Design review of a nanobody against TsaE

The nanobody covered a two-part surface on TsaE, a tRNA threonylcarbamoyladenosine biosynthesis protein from Granulosicoccus sp. One part was a helix near the N terminus, and the other was a strand and neighbouring loops toward the C terminus. All structures and binding outcomes here were computed, and none was measured.

Target sequence: MHRLGILLADVLPRPSLVTLSGELGAGKSVLARSIIHALGYTGRVKSPTYTLLESYDTVDAKGNSWQIAHMDLFRLTDPEELDYLGFDDVIRDHDLVLVEWPDKGGDRIPAAHLHIEIRYAGEDSRRVVFTVP

Starting nanobody: QVQLQESGGGLVQSGGSLRLSCAASRNISNILLMGWYRQAPGNQRELVASILLGARIKYVDSVKGRFTISRDIAENTVYLQMNSLNPEDTAVYYCKGIRIEGEDGYEYWGKGTQVTVSS

Predicted complex (target, then binder):
């Protein structure tokens, strides 16, 4: 997970929407935090499970500024809530948008630049599957 | 273990074209990214072009419209077509691959191929 986040930070398009799926506790938030840290954030990455959205302003190792949004839709009850939260503005205004539990957002979630599924693959192992929707 | 081998470098006059190839030693499953980087003397290695999952393509601004990256999945090969070359494109060009195994990523580099553009 940690090395993978560093590698992804180097290769993600700018701007991009990245969606993360997997069972509770599979590692979605761990990977999201790793990407945020790899893009230059040094503070504590808070879980957006209750707030729905956390934002970060970072500077990467090459000196590029990044506006990062990290969203967790686990507690979203209706996709229409994304309209009231200004999700379209979030997509427009950020260099990277990381969305956990994208299915909760229904049709409001546009096609991602990268979808990441994290599965359990045994007692202590994970398998990460990448697709471009 | 995967090994990457570049070919197609050489000396070319300004305005000319070259096509670089990068072949993998065997069929590679679970490839996240294939791409090209370059390093001129005295500089750090920089991204030139990459393909994420065979679909999302990225170029550094200085090569947009002149270079084209493509991938032949059946041959395990990635290409870089370089047109309208200028002396500032002179560098060693490296092929890079990222493979996913389990929950982690593994980075692979070729040995590099020299591209020299004369004025």
């Amino acid at each position: 997970m940690h090395r993978l986040g560093i590698l992804l930070a180097d290769v993600l398009p700018r701007p991009s929407l990245v969606t993360l799926s997997g069972e509770l506790g599979a590692g979605k938030s761990v990977l999201a935090r790793s990407i945020i840290h790899a893009l230059g954030y040094t503070g504590r990455v808070k879980s957006p499970t209750y707030t729905l959205l956390e934002s970060y302003d970072t500077v990467d190792a090459k000196g590029n500024s990044w506006q990062i949004a990290h969203m967790d839709l686990f507690r979203l009850t209706d996709p229409e809530e994304l309209d009231y939260l200004g999700f379209d503005d979030v997509i427009r205004d950020h260099d990277l948008v990381l969305v956990e539990w994208p299915d909760k957002g229904g049709d409001r979630i546009p096609a991602a630049h990268l979808h990441i599924e994290i599965r359990y693959a045994g007692e202590d192992s994970r398998r990460v599957v990448f697709t471009v929707p | 273990q995967v090994q990457l081998q570049e070919s197609g470098g050489g000396l070319v006059q300004s305005g000319g074209s070259l096509r670089l190839s990068c072949a993998a030693s065997r069929n590679i499953s679970n490839i996240l990214l294939m791409g090209w980087y370059r390093q001129a003397p005295g500089n750090q290695r920089e991204l030139v072009a990459s393909i994420l999952l065979g679909a999302r393509i990225k170029y550094v601004d200085s090569v947009k419209g002149r270079f084209t990256i493509s991938r032949d999945i059946a041959e395990n090969t990635v290409y870089l077509q370089m047109n309208s070359l200028n002396p500032e494109d002179t560098a060693v060009y490296y092929c890079k691959g990222i493979r996913i195994e389990g929950e982690d990523g593994y980075e692979y580099w070729g040995k590099g191929t020299q591209v020299t553009v004369s004025s």

Residues are numbered sequentially along each chain, with no antibody numbering scheme. At the start, binder L33 and I98 lay against target V11 and L7 on the helix, while binder Y37 and K96 made polar contacts with target D10. CDR3 formed backbone hydrogen bonds with target R126 and V128, and binder L32, L53 and I100 gathered around target F130. Each mutant was made from the current lead, the best design up to that point, and compared with it.

Mutant 1. The substitutions I to V at position 100 and G to L at position 102, both in CDR3, were expected to improve binding. The smaller V100 still touched target F130. L102 kept the backbone hydrogen bond to target V128 and added side-chain contact with target R127, whose long aliphatic stem can support a leucine. Binder E103 also gained a hydrogen bond to the backbone of target R126. The added packing may have helped, though neither substitution was tested alone. This mutant became the current lead.

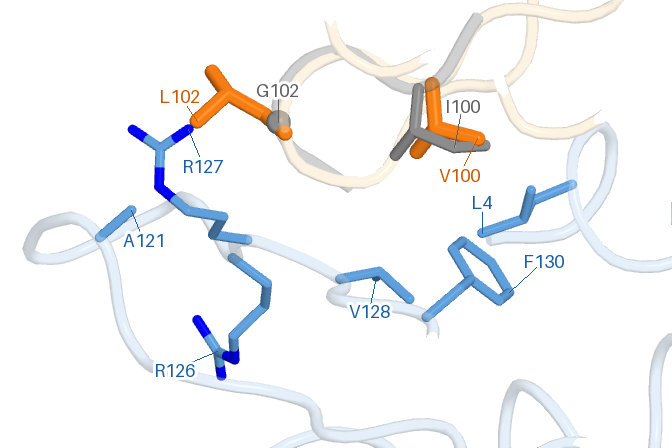
G to L at position 102 and I to V at position 100 near target R127, V128 and F130, with old side chains gray, new ones orange and target residues blue. These views use one predicted model apiece and draw its polar contacts as dashes; the text follows the consensus of the predictions, so the two can differ.

Mutant 2. With R to L at position 99 and E to D at position 103, predicted binding strength was lower than for the current lead. Position 99 had no lasting contact with the target in either form. The shorter D103 kept its backbone pairing with target M1 and R126 but lost the packing against M1 and the additional hydrogen bond to R126. Binder L102 and E107 also lost touch with target R127 and L7. Shortening the acid may have unsettled CDR3, and new contacts from CDR1 and CDR2 evidently did not compensate.

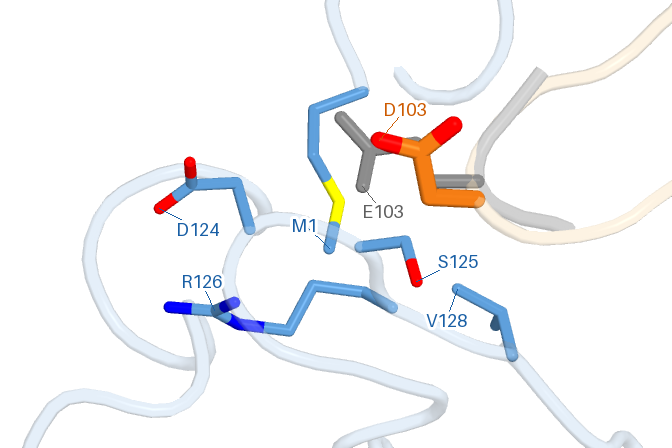
E to D at position 103, with target M1, S125 and R126.

Mutant 3. Changing I to Y at position 98 and Y to F at position 106 was predicted to make a much poorer binder. In the lead, I98 rested on target L7 and Y106 only grazed it. The mutant could not be placed reliably on the target, so its contacts were unknown. A tyrosine may have been too bulky for the space against the helix, but the loss of the hydroxyl at 106 could also have mattered.

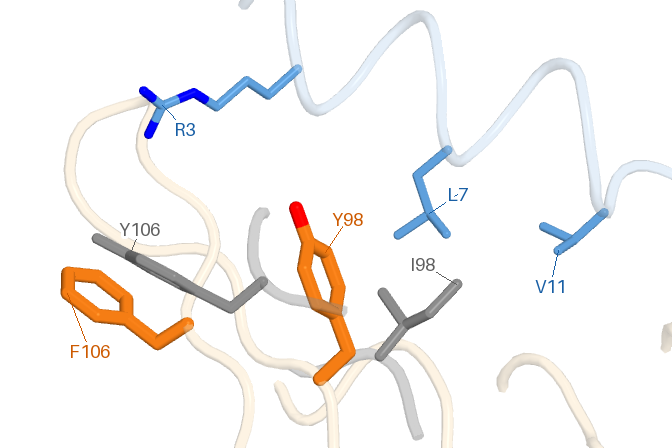
I to Y at position 98 and Y to F at position 106, with target R3, L7 and V11.

Mutant 4. Once R to Y at position 56 and L to G at position 102 were introduced, the modelled interaction remained about as strong. In CDR2, Y56 preserved the arginine's contacts with target H113 and V132, including the hydrogen bond to the H113 backbone, and also reached target P13. G102 gave up target R127 but still bonded to V128. A gain at one site may have offset a loss at the other, or both may have been neutral. The lead was unchanged.

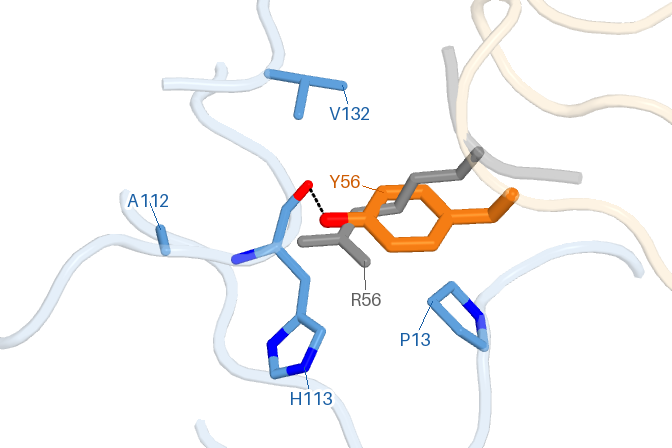
R to Y at position 56, with target P13, H113 and V132.

Mutant 5. For G to A at position 105, predicted binding moved downward. The glycine had only skimmed target R3, L4 and L7. Alanine made a definite contact with L4, but binder E103 lost its backbone hydrogen bond to target M1. In this background the methyl group may have nudged the loop enough to cost more than it gained.

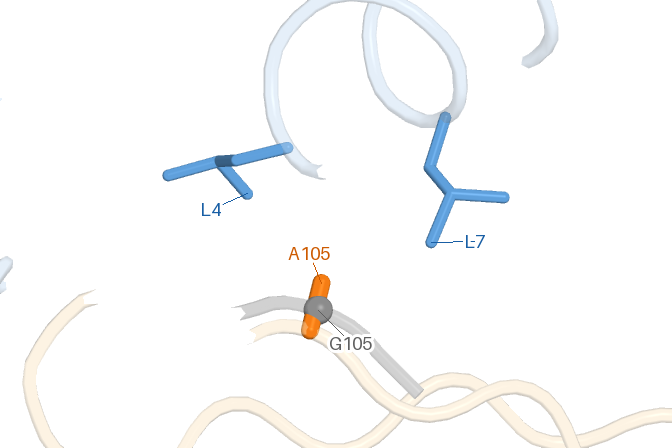
G to A at position 105, with target L4 and L7.

Mutant 6. L to S at position 32 together with R to N at position 56 gave a large decrease in predicted binding. L32 in CDR1 had lain against target F130, and R56 had spanned target H113 and V132. No dependable complex emerged for the mutant. Both replacements were shorter and polar, so they plausibly removed nonpolar coverage at separate sites, though their shares could not be told apart.

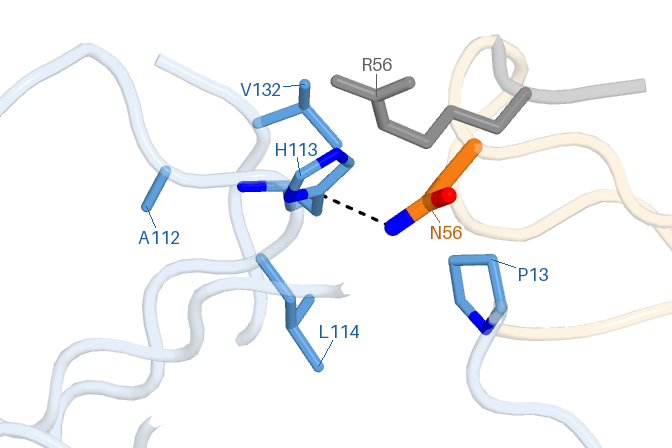
R to N at position 56, with target P13, H113 and V132.

Mutant 7. R to K at position 56 and L to F at position 102 were expected to weaken binding sharply. K56 retained target V132 but lost both the packing and the hydrogen bond with target H113. F102 kept the leucine's contacts and added target A121. The visible losses pointed toward position 56, although a cost from the larger ring at 102 could not be excluded.

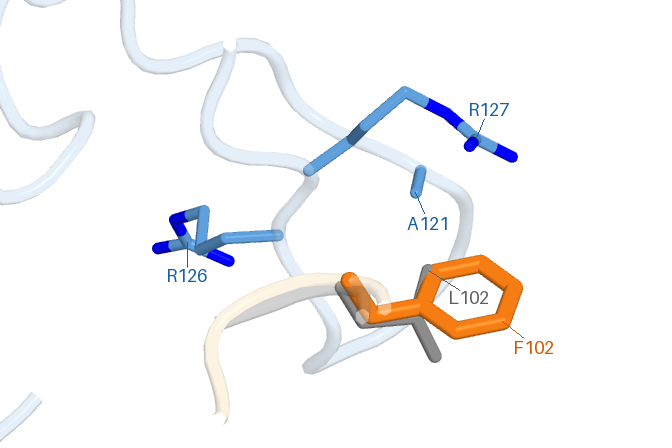
L to F at position 102, with target A121, R126 and R127.

Mutant 8. With G to D at position 105, predicted binding strength fell far below that of the current lead. The glycine had sat close to the target helix, and the aspartate mutant had no trustworthy binding geometry. Although target R3 offered a positive charge nearby, a carboxylate was probably a poor fit in the narrow space beside target L4 and L7.

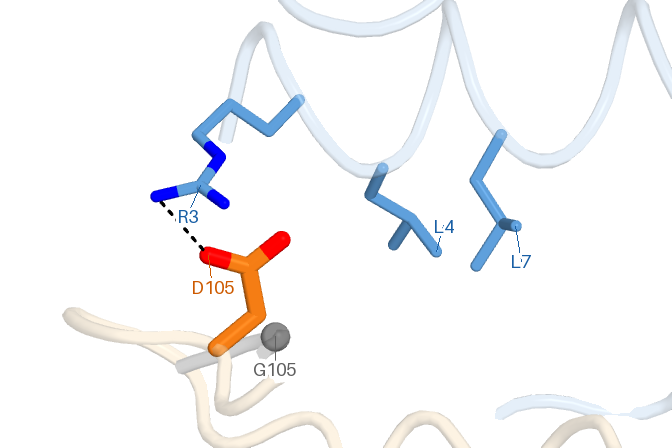
G to D at position 105, with target R3, L4 and L7.

Mutant 9. L to P at position 102 and G to K at position 105 were predicted to leave a much weaker binder. Its placement was too uncertain to yield contacts. Proline lacks an amide hydrogen and restricts the backbone, which could have disrupted the pairing that L102 made with target V128. Lysine brought a long, charged side chain into the space near target R3 and L4. Either could have been enough.

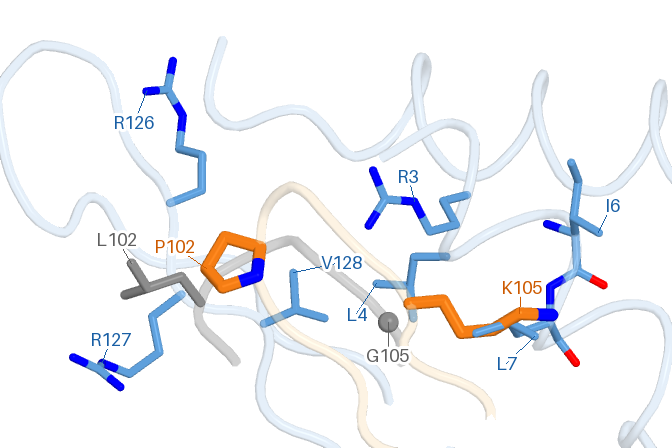
L to P at position 102 and G to K at position 105, laid onto the earlier design's pose, with target R3, L4, R127 and V128.

Mutant 10. Once R to L at position 56 was introduced, the modelled interaction strengthened. Leucine gave up the hydrogen bond to target H113 and the contact with V132, and nestled against target P13 and H113 instead. Binder S50 and K58 gained contact with target V11, and K58 added a hydrogen bond to the backbone of target D10. This single substitution showed that the arginine's hydrogen bond was dispensable, and suggested that a nonpolar side chain seated CDR2 better. It became the current lead.

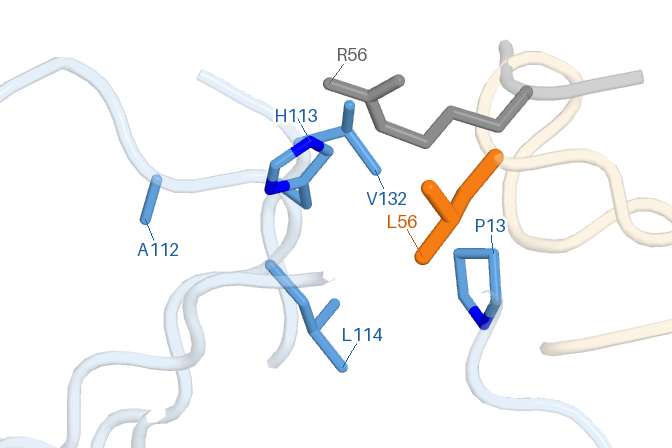
R to L at position 56, with target P13, H113 and V132.

Mutant 11. For E to A at position 103 with E to Y at position 107, predicted binding dropped steeply. E103 had engaged target M1 and R126, while E107 had formed a salt bridge with target R3 and touched L7. The mutant had no reliable position on the target. Removing both acids beside these arginines may have been responsible, as may the bulk of tyrosine against the helix.

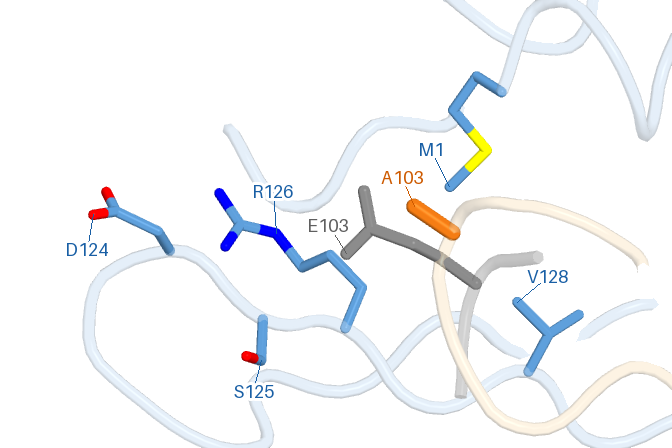
E to A at position 103, with target M1, S125 and R126.

Mutant 12. L to I at position 52 with G to A at position 105 gave an increase in predicted binding. The contact at 52 shifted from target L114 to V11. A105 again met target L4, and binder E103 again lost its bond to target M1, while binder E107 left target L7. Since the same alanine had been unfavorable in mutant 5, the gain may have come from the branched isoleucine fitting the helix, or from a different response to alanine with L56 present. Both substitutions were carried forward.

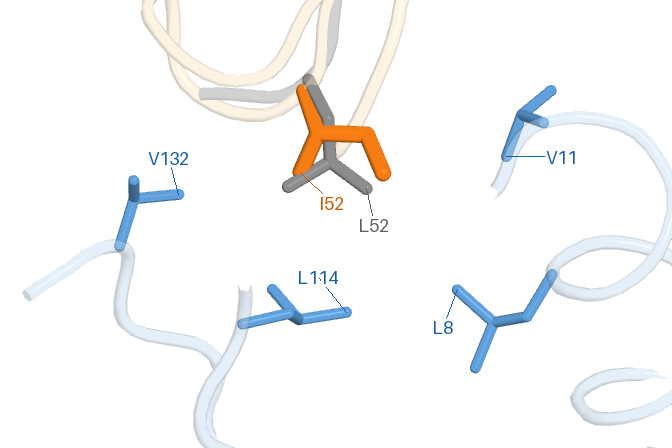
L to I at position 52, with target L8, V11 and L114.

Mutant 13. L to A at position 33 and E to P at position 107 were expected to improve binding. A33 no longer reached target V11, and P107 exchanged the salt bridge with target R3 for contact with L7. Binder E103 recovered its backbone bond to target M1 and also touched S125. Proline may have steadied CDR3 while presenting a nonpolar ring to the helix, but its effect was not isolated. The pair became the current lead.

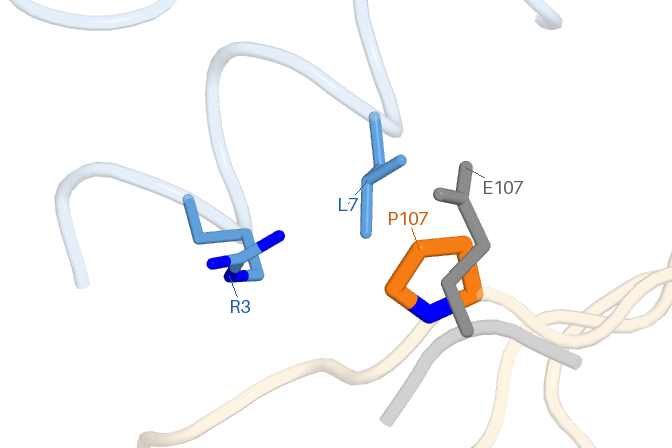
E to P at position 107, with target R3 and L7.

Mutant 14. With A to V at position 55 and L to K at position 56, predicted binding strength was far lower than for the current lead. A55 had touched target V132, and L56 target P13 and H113, but the mutant yielded no credible complex. Lysine at 56 had now accompanied two large losses, suggesting a poor match, although valine might also have crowded V132.

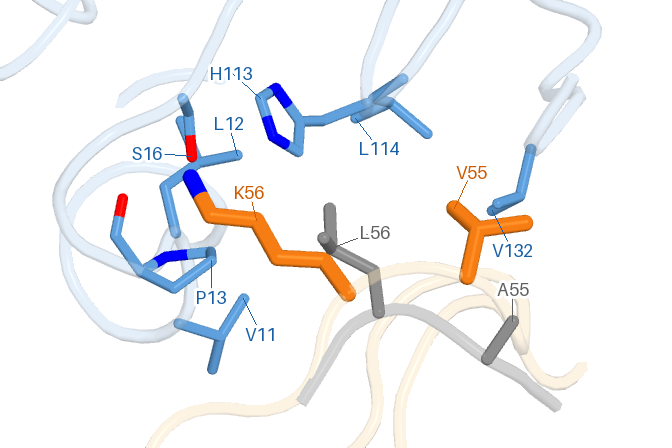
L to K at position 56 and A to V at position 55, laid onto the earlier design's pose, with target P13, H113 and V132.

Mutant 15. K to F at position 58 and L to Q at position 102 were predicted to make a poorer binder. K58 had hydrogen-bonded to the backbone of target D10 and L12 while lying along V11 and P13. F58 touched target P13 and R14 but could not supply those bonds. Q102 kept the pairing with target V128 and lost R127. Either loss could have outweighed the small gains elsewhere.

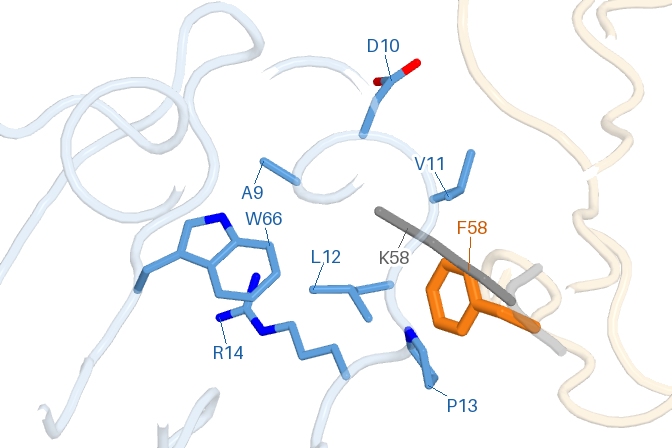
K to F at position 58, with target D10, L12, P13 and R14.

Mutant 16. Once S to V at position 50 and K to Y at position 58 were introduced, the modelled interaction weakened. V50 touched target V11 as serine had. Y58 retained only target P13, and its hydroxyl did not replace the lysine's hydrogen bonds. Both aromatic mutants therefore suggested that an amine suited the backbone carbonyls here, though each carried a second substitution.

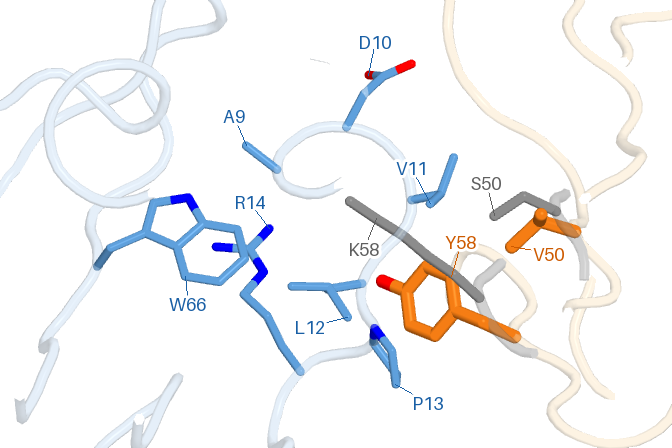
K to Y at position 58 and S to V at position 50, with target D10, V11, L12 and P13.

The best design overall was mutant 13, which was predicted to bind far better than the start, with a confidently modelled interface. It carried A33, I52, L56, V100, L102, A105 and P107.

Final nanobody: QVQLQESGGGLVQSGGSLRLSCAASRNISNILAMGWYRQAPGNQRELVASIILGALIKYVDSVKGRFTISRDIAENTVYLQMNSLNPEDTAVYYCKGIRVELEDAYPYWGKGTQVTVSS

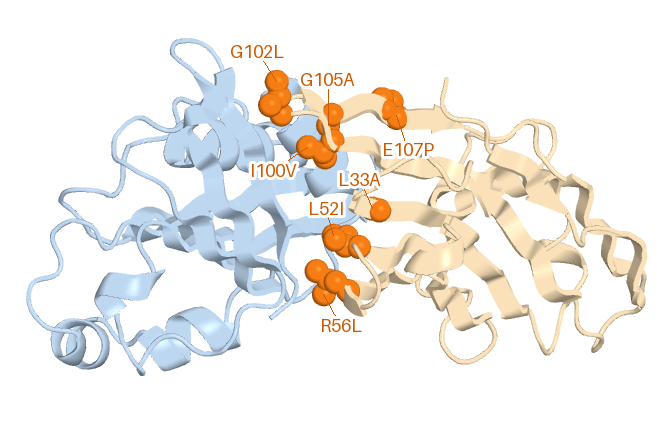
The final complex, with the target pale blue, the binder pale orange and the side chains that differ from the start as orange spheres.

For this target, the predictions favored nonpolar coverage held in place by backbone hydrogen bonds. On the helix, binder I52, I98 and P107 covered target V11 and L7, while binder Y37 and K96 engaged target D10. Around target F130, they favored keeping aliphatic side chains at binder 32, 53 and 100. Binder L102 and E103 maintained the pairing with the target strand. In CDR2, leucine suited position 56, against target P13 and H113, and lysine appeared to suit position 58, beside the target backbone.

Position 105 appeared to need a very small side chain, with aspartate strongly disfavored and alanine successful only in combination. Other choices to avoid, all inferred from paired substitutions, were lysine or asparagine at 56, aromatics at 58 or 98, serine at 32, proline at 102 and shorter side chains at 103.